The target is an NLI interacting factor-like phosphatase from Chitinophagaceae, or possibly one domain of it. Its binding site is made mostly of loops, where a cluster of aspartates lies alongside polar and hydrophobic patches.

The target's sequence: MLVFLDIDGVMVPVKSHRAPDLLQDGFPVFSTQATQVLNKLVNEQDVTIMLTTSHKANYSLPEWVNIFKARGIQVTNIQSLPENIHHLTRKEEITNWFNLHNISEDFVIIDDCKSLNDLVPYLKNHLVLTSAMVGLTMYHLPEIINIINSSEKLLQ

The starting design, a helical minibinder of 63 residues: MARRRRSRRSRRRAARRRARRRRLRDELQLLWYELARLELRGGNGAEIQAVEREIQAVQRALQ

In silico complex, binder last:
């Protein structure tokens, strides 16, 4: 299963008036609920994380594995979208990736960007939209599970 | 009709404002992470102050 994962507004709630709280590695703390949801997916599924975050090119993939591990998430299959050198919107980045890749795996897109509601139906049906100030919560877990089960049923 | 619909031009302007605010929000997060890295490795005061000024400028633009 591919998890297209944003960080800000998903793993890290966004506050407009203060810096995020950090761990000793200098990267922000993940919300407790976001960590719980992601760990439940990782423990129950064969998960590959596909990073969509604006920070994706600032760290190597081994550095990303260590960032997740320091926050209690043990996933070794981390990939990222290409560096956004042309300043594309999140919708354009995701759309372009899917135009260039054929996948047979189940996938989910977890993001706070409301413009993703304008994705084509094939992609929009896999969208879990978070509130940026709260991030990923246990309320989103049923949505993620329903997306996976619906895709699996259509393939069968 | 009890309510007037907004024009397509008005909706496009609102969408562009939301996109600009989103880009500014994303820039602010990038600056917060840059400041964190500078502070972690003992960056000099001039570098830290430059990033802090950029943060303040983006915060004002989000107002």
């Amino acid at each position: 299963m591919l998890v297209f994962l944003d960080i800000d507004g998903v793993m890290v709630p966004v506050k407009s008036h203060r810096a995020p709280d950090l761990l000793q590695d200098g990267f922000p703390v993940f919300s407790t609920q976001a960590t719980q949801v992601l760990n439940k997916l990782v423990n129950e599924q064969d998960v590959t994380i596909m990073l969509t975050t604006s920070h994706k090119a600032n760290y190597s993939l081994p550095e990303w594995v260590n960032i997740f591990k320091a926050r209690g998430i043990q996933v070794t299959n981390i990939q990222s979208l290409p560096e956004n050198i042309h300043h594309l919107t999140r919708k354009e980045e995701i759309t372009n990736w899917f135009n260039l890749h054929n996948i047979s795996e189940d996938f989910v897109i977890i993001d706070d960007c409301k413009s993703l509601n304008d994705l084509v139906p094939y992609l929009k049906n896999h969208l879990v939209l978070t509130s940026a100030m709260v991030g990923l919560t246990m309320y989103h877990l049923p949505e993620i599970i329903n997306i996976i089960n619906s895709s699996e049923k259509l393939l069968q | 009709m009890a309510r007037r619909r907004r024009s397509r031009r008005s909706r496009r302007r609102a969408a562009r404002r939301r996109a600009r605010r989103r880009r500014l929000r994303d820039e602010l997060q990038l600056l917060w992470y840059e400041l964190a890295r500078l502070e972690l490795r003992g960056g000099n005061g001039a570098e830290i102050q430059a990033v802090e000024r950029e943060i303040q400028a983006v915060q004002r633009a989000l107002q």

All structures and effects on binding described here come from computation, not experiment. Each round makes a change to the baseline, meaning the best design so far, and is judged against it.

## Round 1: Arg25Asn

The binder's Arg25 rests against target Val14 and forms a salt bridge with target Asp112. After Arg25Asn, is the binder predicted to bind more or less avidly?

Far less avidly, it seems. The variant has no reliable modelled pose. Asparagine is short and neutral, so it probably cannot replace arginine's attraction to the aspartate. The starting design remains the baseline.

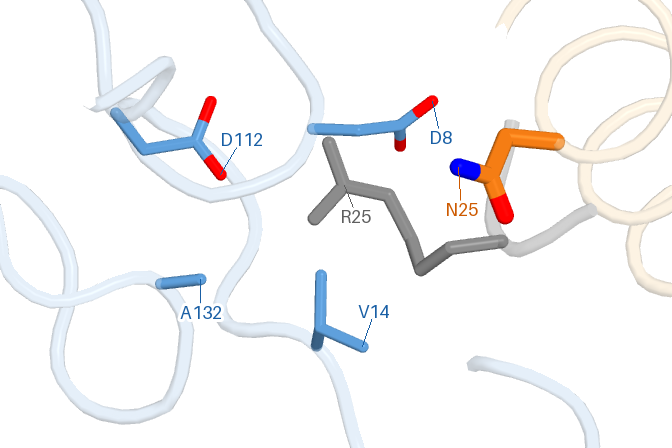
Arg25Asn near target Asp8, Val14 and Asp112, with the old side chain in gray, the new one in orange and target residues in blue. Here and below, any dashes link polar atoms that lie close in one sampled model; the text counts only contacts that most of the models share.

## Round 2: Arg25Lys

Should I expect Arg25Lys, at the same contact with target Val14 and Asp112, to leave binding intact or change it?

Leave it about intact, by prediction, and the baseline stands. The pose shifts, however, and Lys25 finds no steady partner. Binder Arg22 loses target Asp6, Asp112 and Cys113, while binder Arg18 reaches target Thr89 and Glu92. Retaining the positive charge may help, with the new contacts offsetting the losses.

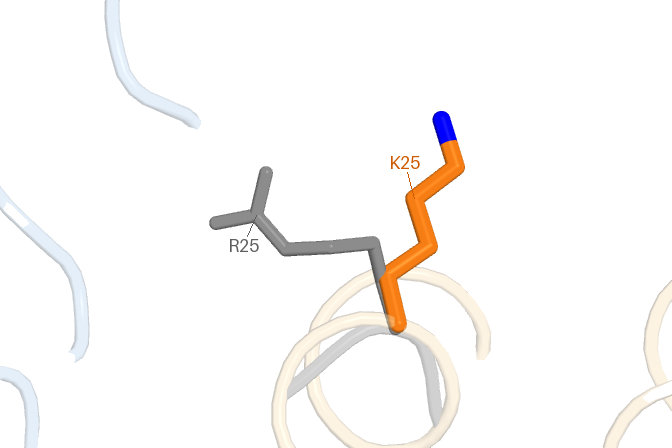
Arg25Lys, with the old binder laid onto the new pose and no target residue near enough to draw.

## Round 3: Arg18Asp

In the baseline, binder Arg18 has no steady contact with the target. How is predicted binding affected by Arg18Asp?

Positively, and this becomes the baseline. Asp18 has no steady partner either, but hydrogen bonds appear from binder Gln29, Tyr33 and Arg37 to target Asp8, His55 and the Gly26 backbone, respectively. Binder Trp32 loses target Pro20. The benefit looks indirect: perhaps less charge repulsion within this arginine-rich helix helps it settle.

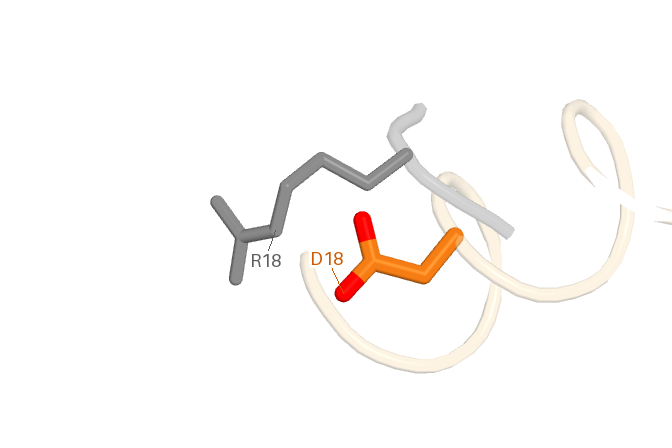
Arg18Asp, with no target residue near enough to draw.

## Round 4: Leu30Pro

Binder Leu30 lies against target His55. Is it correct to say that Leu30Pro outperforms the baseline in predicted binding?

No, it underperforms by a wide margin, with no dependable pose, and is dropped. Proline lacks the backbone hydrogen that a helix needs, so it likely distorts the main binding helix.

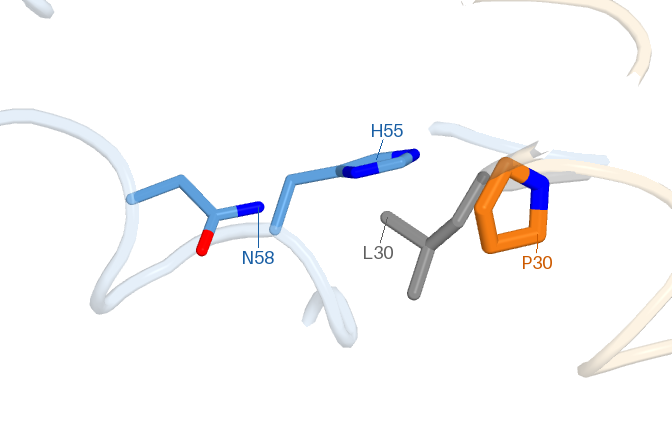
Leu30Pro beside target His55 and Asn58.

## Round 5: Arg41Phe

Binder Arg41 makes no lasting contact with the target. Does Arg41Phe represent an improvement in predicted binding?

Yes, an improvement, and it joins Asp18 in the baseline. Phe41 settles against target Gly26, as does binder Arg37, and binder Leu40 now meets target Leu22. Glycine leaves its backbone exposed, which plausibly suits a flat aromatic ring.

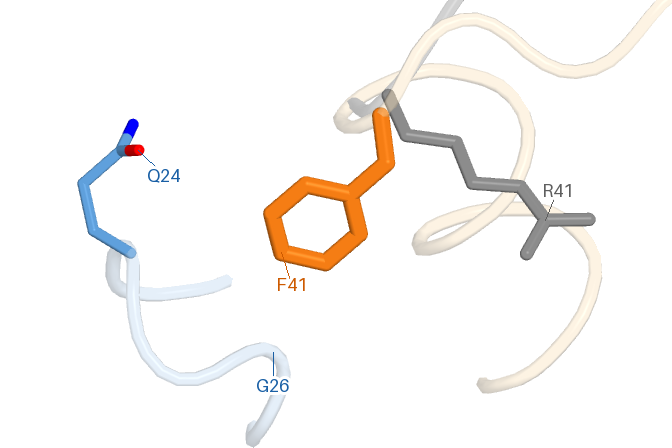
Arg41Phe beside target Gln24 and Gly26.

## Round 6: Ala36Tyr

Binder Ala36 sits against target Leu22. After Ala36Tyr, is binding predicted to be more or less avid?

Much less avid, it seems, so alanine stays. No convincing pose emerges. The helix probably runs too close to the target's loop here to fit a large ring.

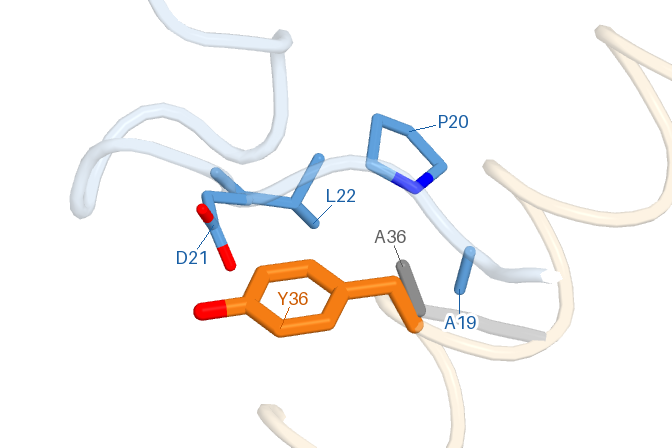
Ala36Tyr with target Ala19, Pro20, Asp21 and Leu22.

## Round 7: Arg25Met

Binder Arg25 still touches target Val14 and pairs with target Asp112. Should I expect Arg25Met to leave binding intact or change it?

Change it, much for the worse in the prediction, so arginine stays. Met25 holds no steady contact. With neutral asparagine and methionine both faring badly and lysine tolerated, positive charge seems to matter more than length alone.

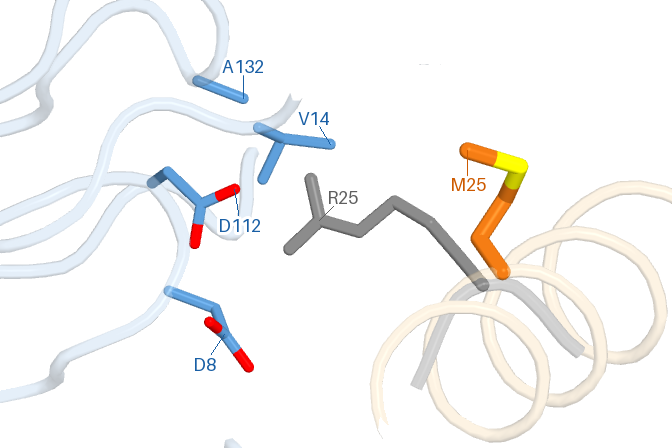
Arg25Met near target Asp8, Val14 and Asp112.

## Round 8: Asp26Ser

Binder Asp26 nestles against target Ser54. How is computed binding affected by Asp26Ser?

Very negatively: the complex cannot be modelled with confidence, and the change is discarded. That modest contact hardly explains so large a loss. Aspartate may also steady its own helix by pairing with nearby arginines.

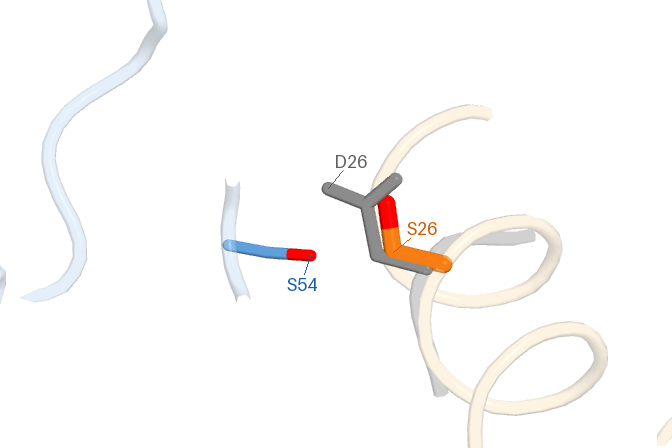
Asp26Ser beside target Ser54.

## Round 9: Phe41Tyr

Binder Phe41 covers target Gly26. Is it correct to say that Phe41Tyr outperforms the baseline in predicted binding?

No, performance is on par, and phenylalanine stays. Tyr41 keeps the contact and adds hydrogen bonds to the backbone of target Gln24 and Gly26. The ring seems to be what counts, since the new bonds may only replace bonds to water.

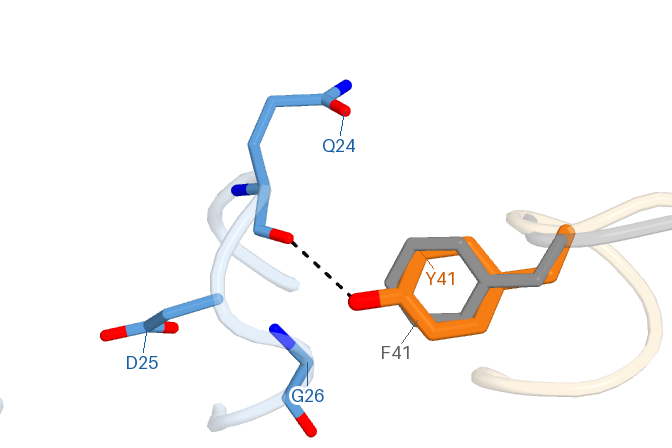
Phe41Tyr beside target Gln24, Asp25 and Gly26.

## Round 10: Leu40Asn

Binder Leu40 leans on target Leu22. Does Leu40Asn represent an improvement in predicted binding?

No, a regression, and it is not kept. Asn40 only grazes that leucine. Farther off, binder Arg22 loses target Asp111 and Cys113, and binder Arg25 loses target Val14, though contacts appear with target His87 and Pro20. A small polar amide is probably a poor partner for this hydrophobic patch.

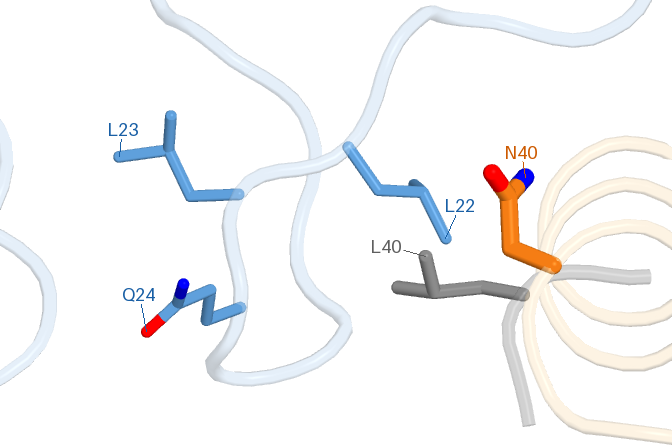
Leu40Asn near target Leu22, Leu23 and Gln24.

## Round 11: Gln29Tyr

Binder Gln29 hydrogen-bonds to target Asp8 and fits against both it and target Val14. After Gln29Tyr, is the binder predicted to bind more or less avidly?

Far less avidly, it seems, and the baseline holds. The variant finds no trustworthy pose. A rigid ring is likely too bulky for this spot in the middle of the interface.

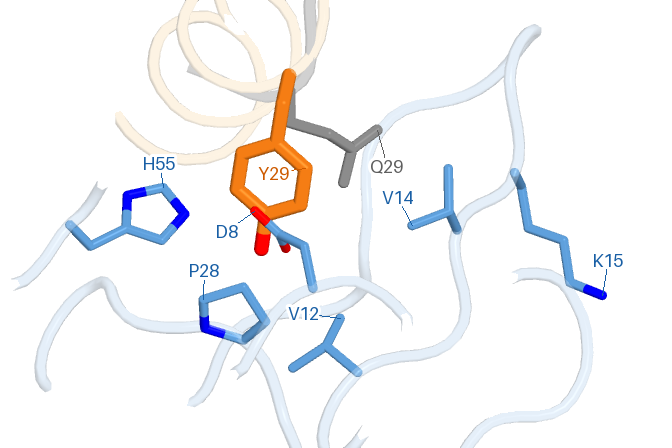
Gln29Tyr among target Asp8, Val12, Val14, Pro28 and His55.

## Round 12: Gln29Ile

Should I expect Gln29Ile, at that same contact with target Asp8 and Val14, to leave binding intact or change it?

Change it, with a steep predicted loss, so glutamine stays. Again the pose is uncertain. Isoleucine branches right next to the backbone, which may crowd a space that glutamine's slender chain can enter.

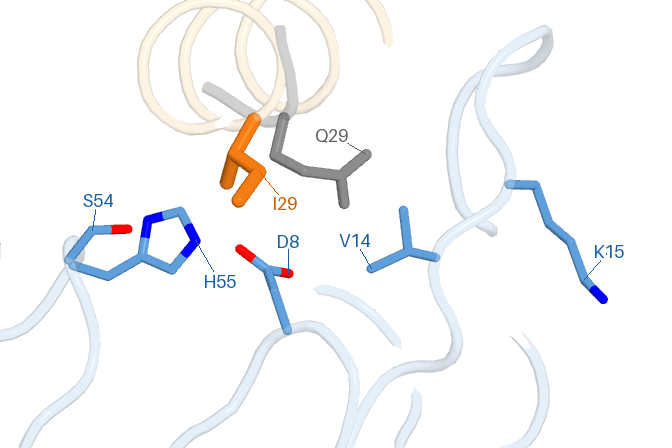
Gln29Ile among target Asp8, Val14, Ser54 and His55.

## Round 13: Gln59Asn

Gln59, on the binder's second helix, hydrogen-bonds to the backbone of target Ser16. How is predicted binding affected by Gln59Asn?

Negatively, and the change is set aside. Asn59 has no steady contact, and binder Arg37 loses its hydrogen bond to target Tyr59, although binder Ala36 gains target Pro20. One carbon shorter, asparagine probably cannot span the gap.

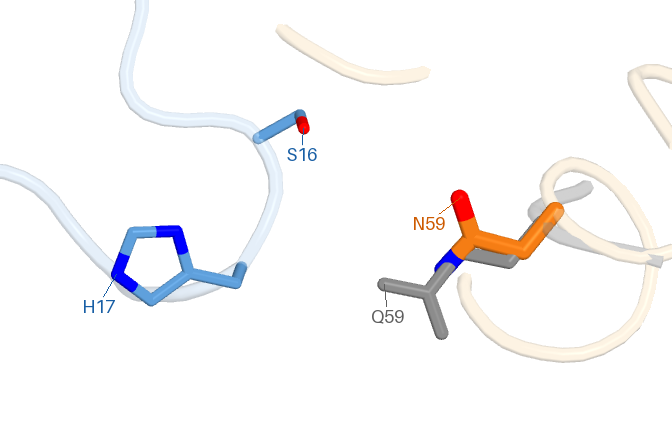
Gln59Asn near target Ser16 and His17.

## Round 14: Leu28Asn

Binder Leu28 just brushes target Ser16. Is it correct to say that Leu28Asn outperforms the baseline in computed binding?

No, the two are about level, and leucine remains. Asn28 hydrogen-bonds to the backbone of that serine, and binder Gln59 to target His17. Meanwhile binder Trp32 loses target Ser16, and binder Tyr33 and Arg37 lose hydrogen bonds to target His55 and Gly26. Gains and losses appear to cancel.

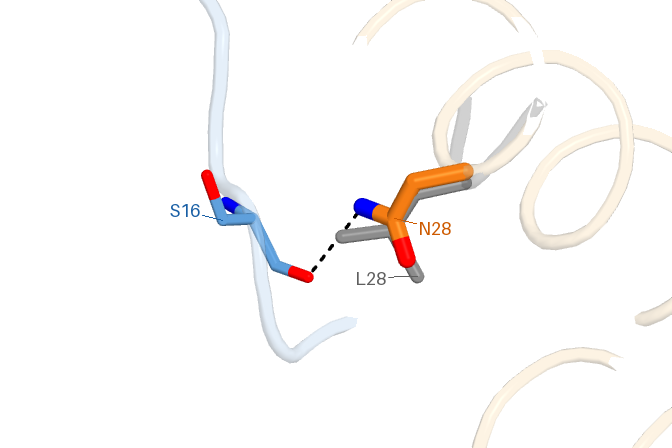
Leu28Asn beside target Ser16.

## Round 15: Leu40Met

The baseline's Leu40 rests on target Leu22. Does Leu40Met represent an improvement in predicted binding?

No, it is neither better nor worse, so the baseline is unchanged. Met40 keeps that contact and also reaches target Gln24. Set beside the asparagine result, this suggests the position needs a sizeable hydrophobic side chain but is flexible about its shape.

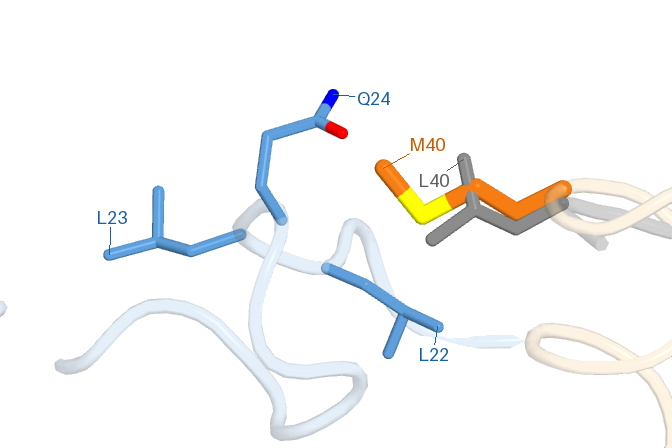
Leu40Met near target Leu22, Leu23 and Gln24.

## Round 16: Gln29Met

Binder Gln29 still touches target Val14 and hydrogen-bonds to target Asp8. After Gln29Met, is binding predicted to be more or less avid?

Apparently neither, and glutamine is retained. Met29 fits against both residues without the hydrogen bond. Given the tyrosine and isoleucine results, a slim, flexible shape appears more important here than that bond.

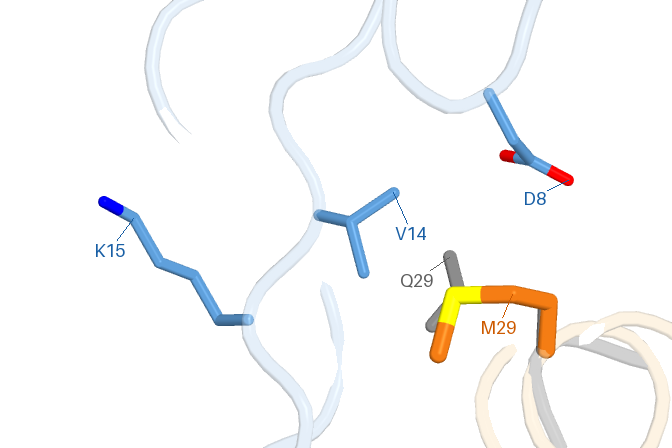
Gln29Met near target Asp8, Val14 and Lys15.

## Round 17: Leu30His

Binder Leu30 makes a nonpolar contact with target His55. Should I expect Leu30His to leave binding intact or change it?

Change it, for the better by prediction, and it enters the baseline alongside Asp18 and Phe41. His30 stays against target His55 and hydrogen-bonds to both it and target Ser54, while binder Trp32 loses target Ser16. Histidine likely suits this polar patch because it can pack and hydrogen-bond without disrupting the helix as proline would.

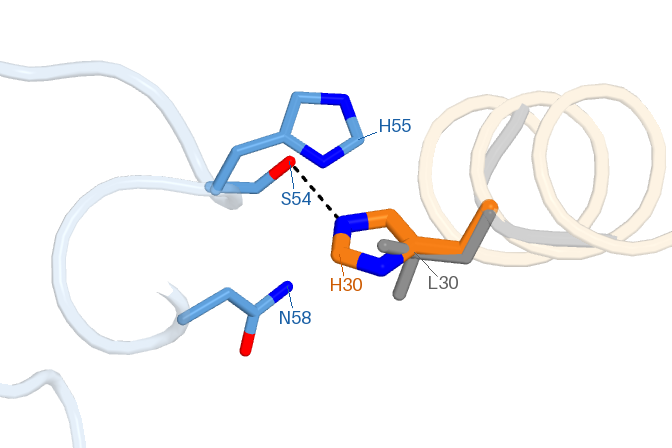
Leu30His beside target Ser54, His55 and Asn58.

## Round 18: Gln29Met

With His30 next door, binder Gln29 keeps its hydrogen bond to target Asp8 and its contact with target Val14. How is predicted binding affected by Gln29Met now?

It isn't, really, and glutamine stays. Met29 again touches both residues without the bond, and binder His30 adds packing against target Ser54. Methionine's similar shape seems sufficient with either neighbor.

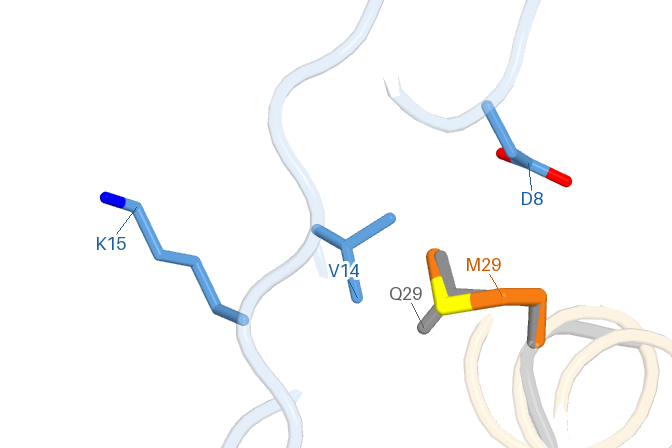
Gln29Met in the His30 design, near target Asp8, Val14 and Lys15.

## Round 19: Trp32His

Binder Trp32 spreads across target His17, Arg18 and Ala19. Is it correct to say that Trp32His outperforms the baseline in predicted binding?

No, it falls far short, with no credible pose, and tryptophan stays. The smaller, more polar histidine probably cannot cover enough of this loop.

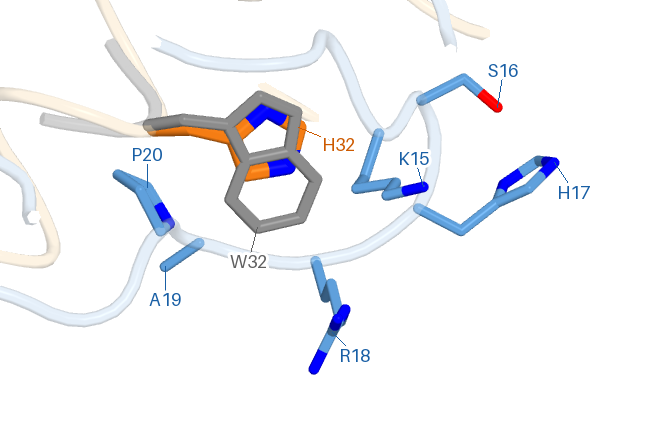
Trp32His along the target loop from Lys15 to Pro20.

## What does this target want from a binder?

The best design overall carries Arg18Asp+Leu30His+Arg41Phe. It has a confidently modelled interface and is predicted to bind far better than the start.

Its sequence: MARRRRSRRSRRRAARRDARRRRLRDELQHLWYELARLELFGGNGAEIQAVEREIQAVQRALQ

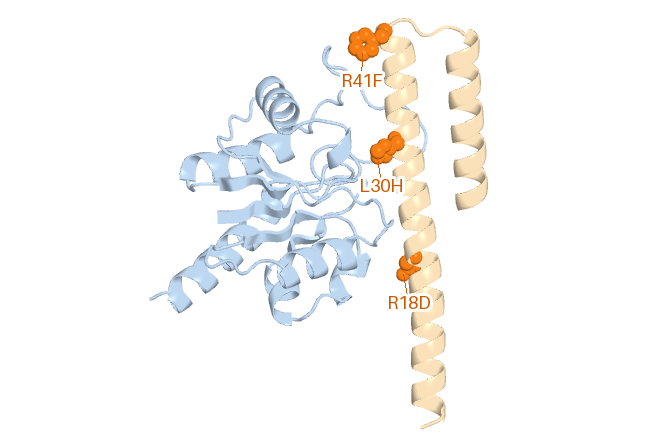
The final complex, with the target in pale blue, the binder in pale orange and the side chains that differ from the start as orange spheres.

The predictions favor one long helix that brings positive charge to the target's aspartates. Binder Arg25 pairs with target Asp112, and binder Arg22 with target Asp6, Asp111 and Asp112, despite the like-charged target Arg90 nearby. Away from the interface, binder position 18 does better with aspartate than arginine.

In the middle of the helix, they favor aspartate at binder position 26 and histidine at 30, both facing target Ser54, with a slender glutamine or methionine at 29. Binder position 32 calls for tryptophan's broad ring, and 36 for something small. Farther along, leucine or methionine at 40 suits target Leu22, and an aromatic ring at 41 suits target Gly26. Binder Tyr33 and Arg37 also make extensive contacts, but like Arg22 they are never varied, so their importance is inferred from structure alone.

The predictions argue against neutral residues at binder position 25, serine at 26, rings or early branching at 29, proline within the binding helix, a smaller ring at 32, bulk at 36, a short polar residue at 40 and shortening Gln59. Extra hydrogen bonds do not guarantee a predicted gain, as Tyr41 and Asn28 show.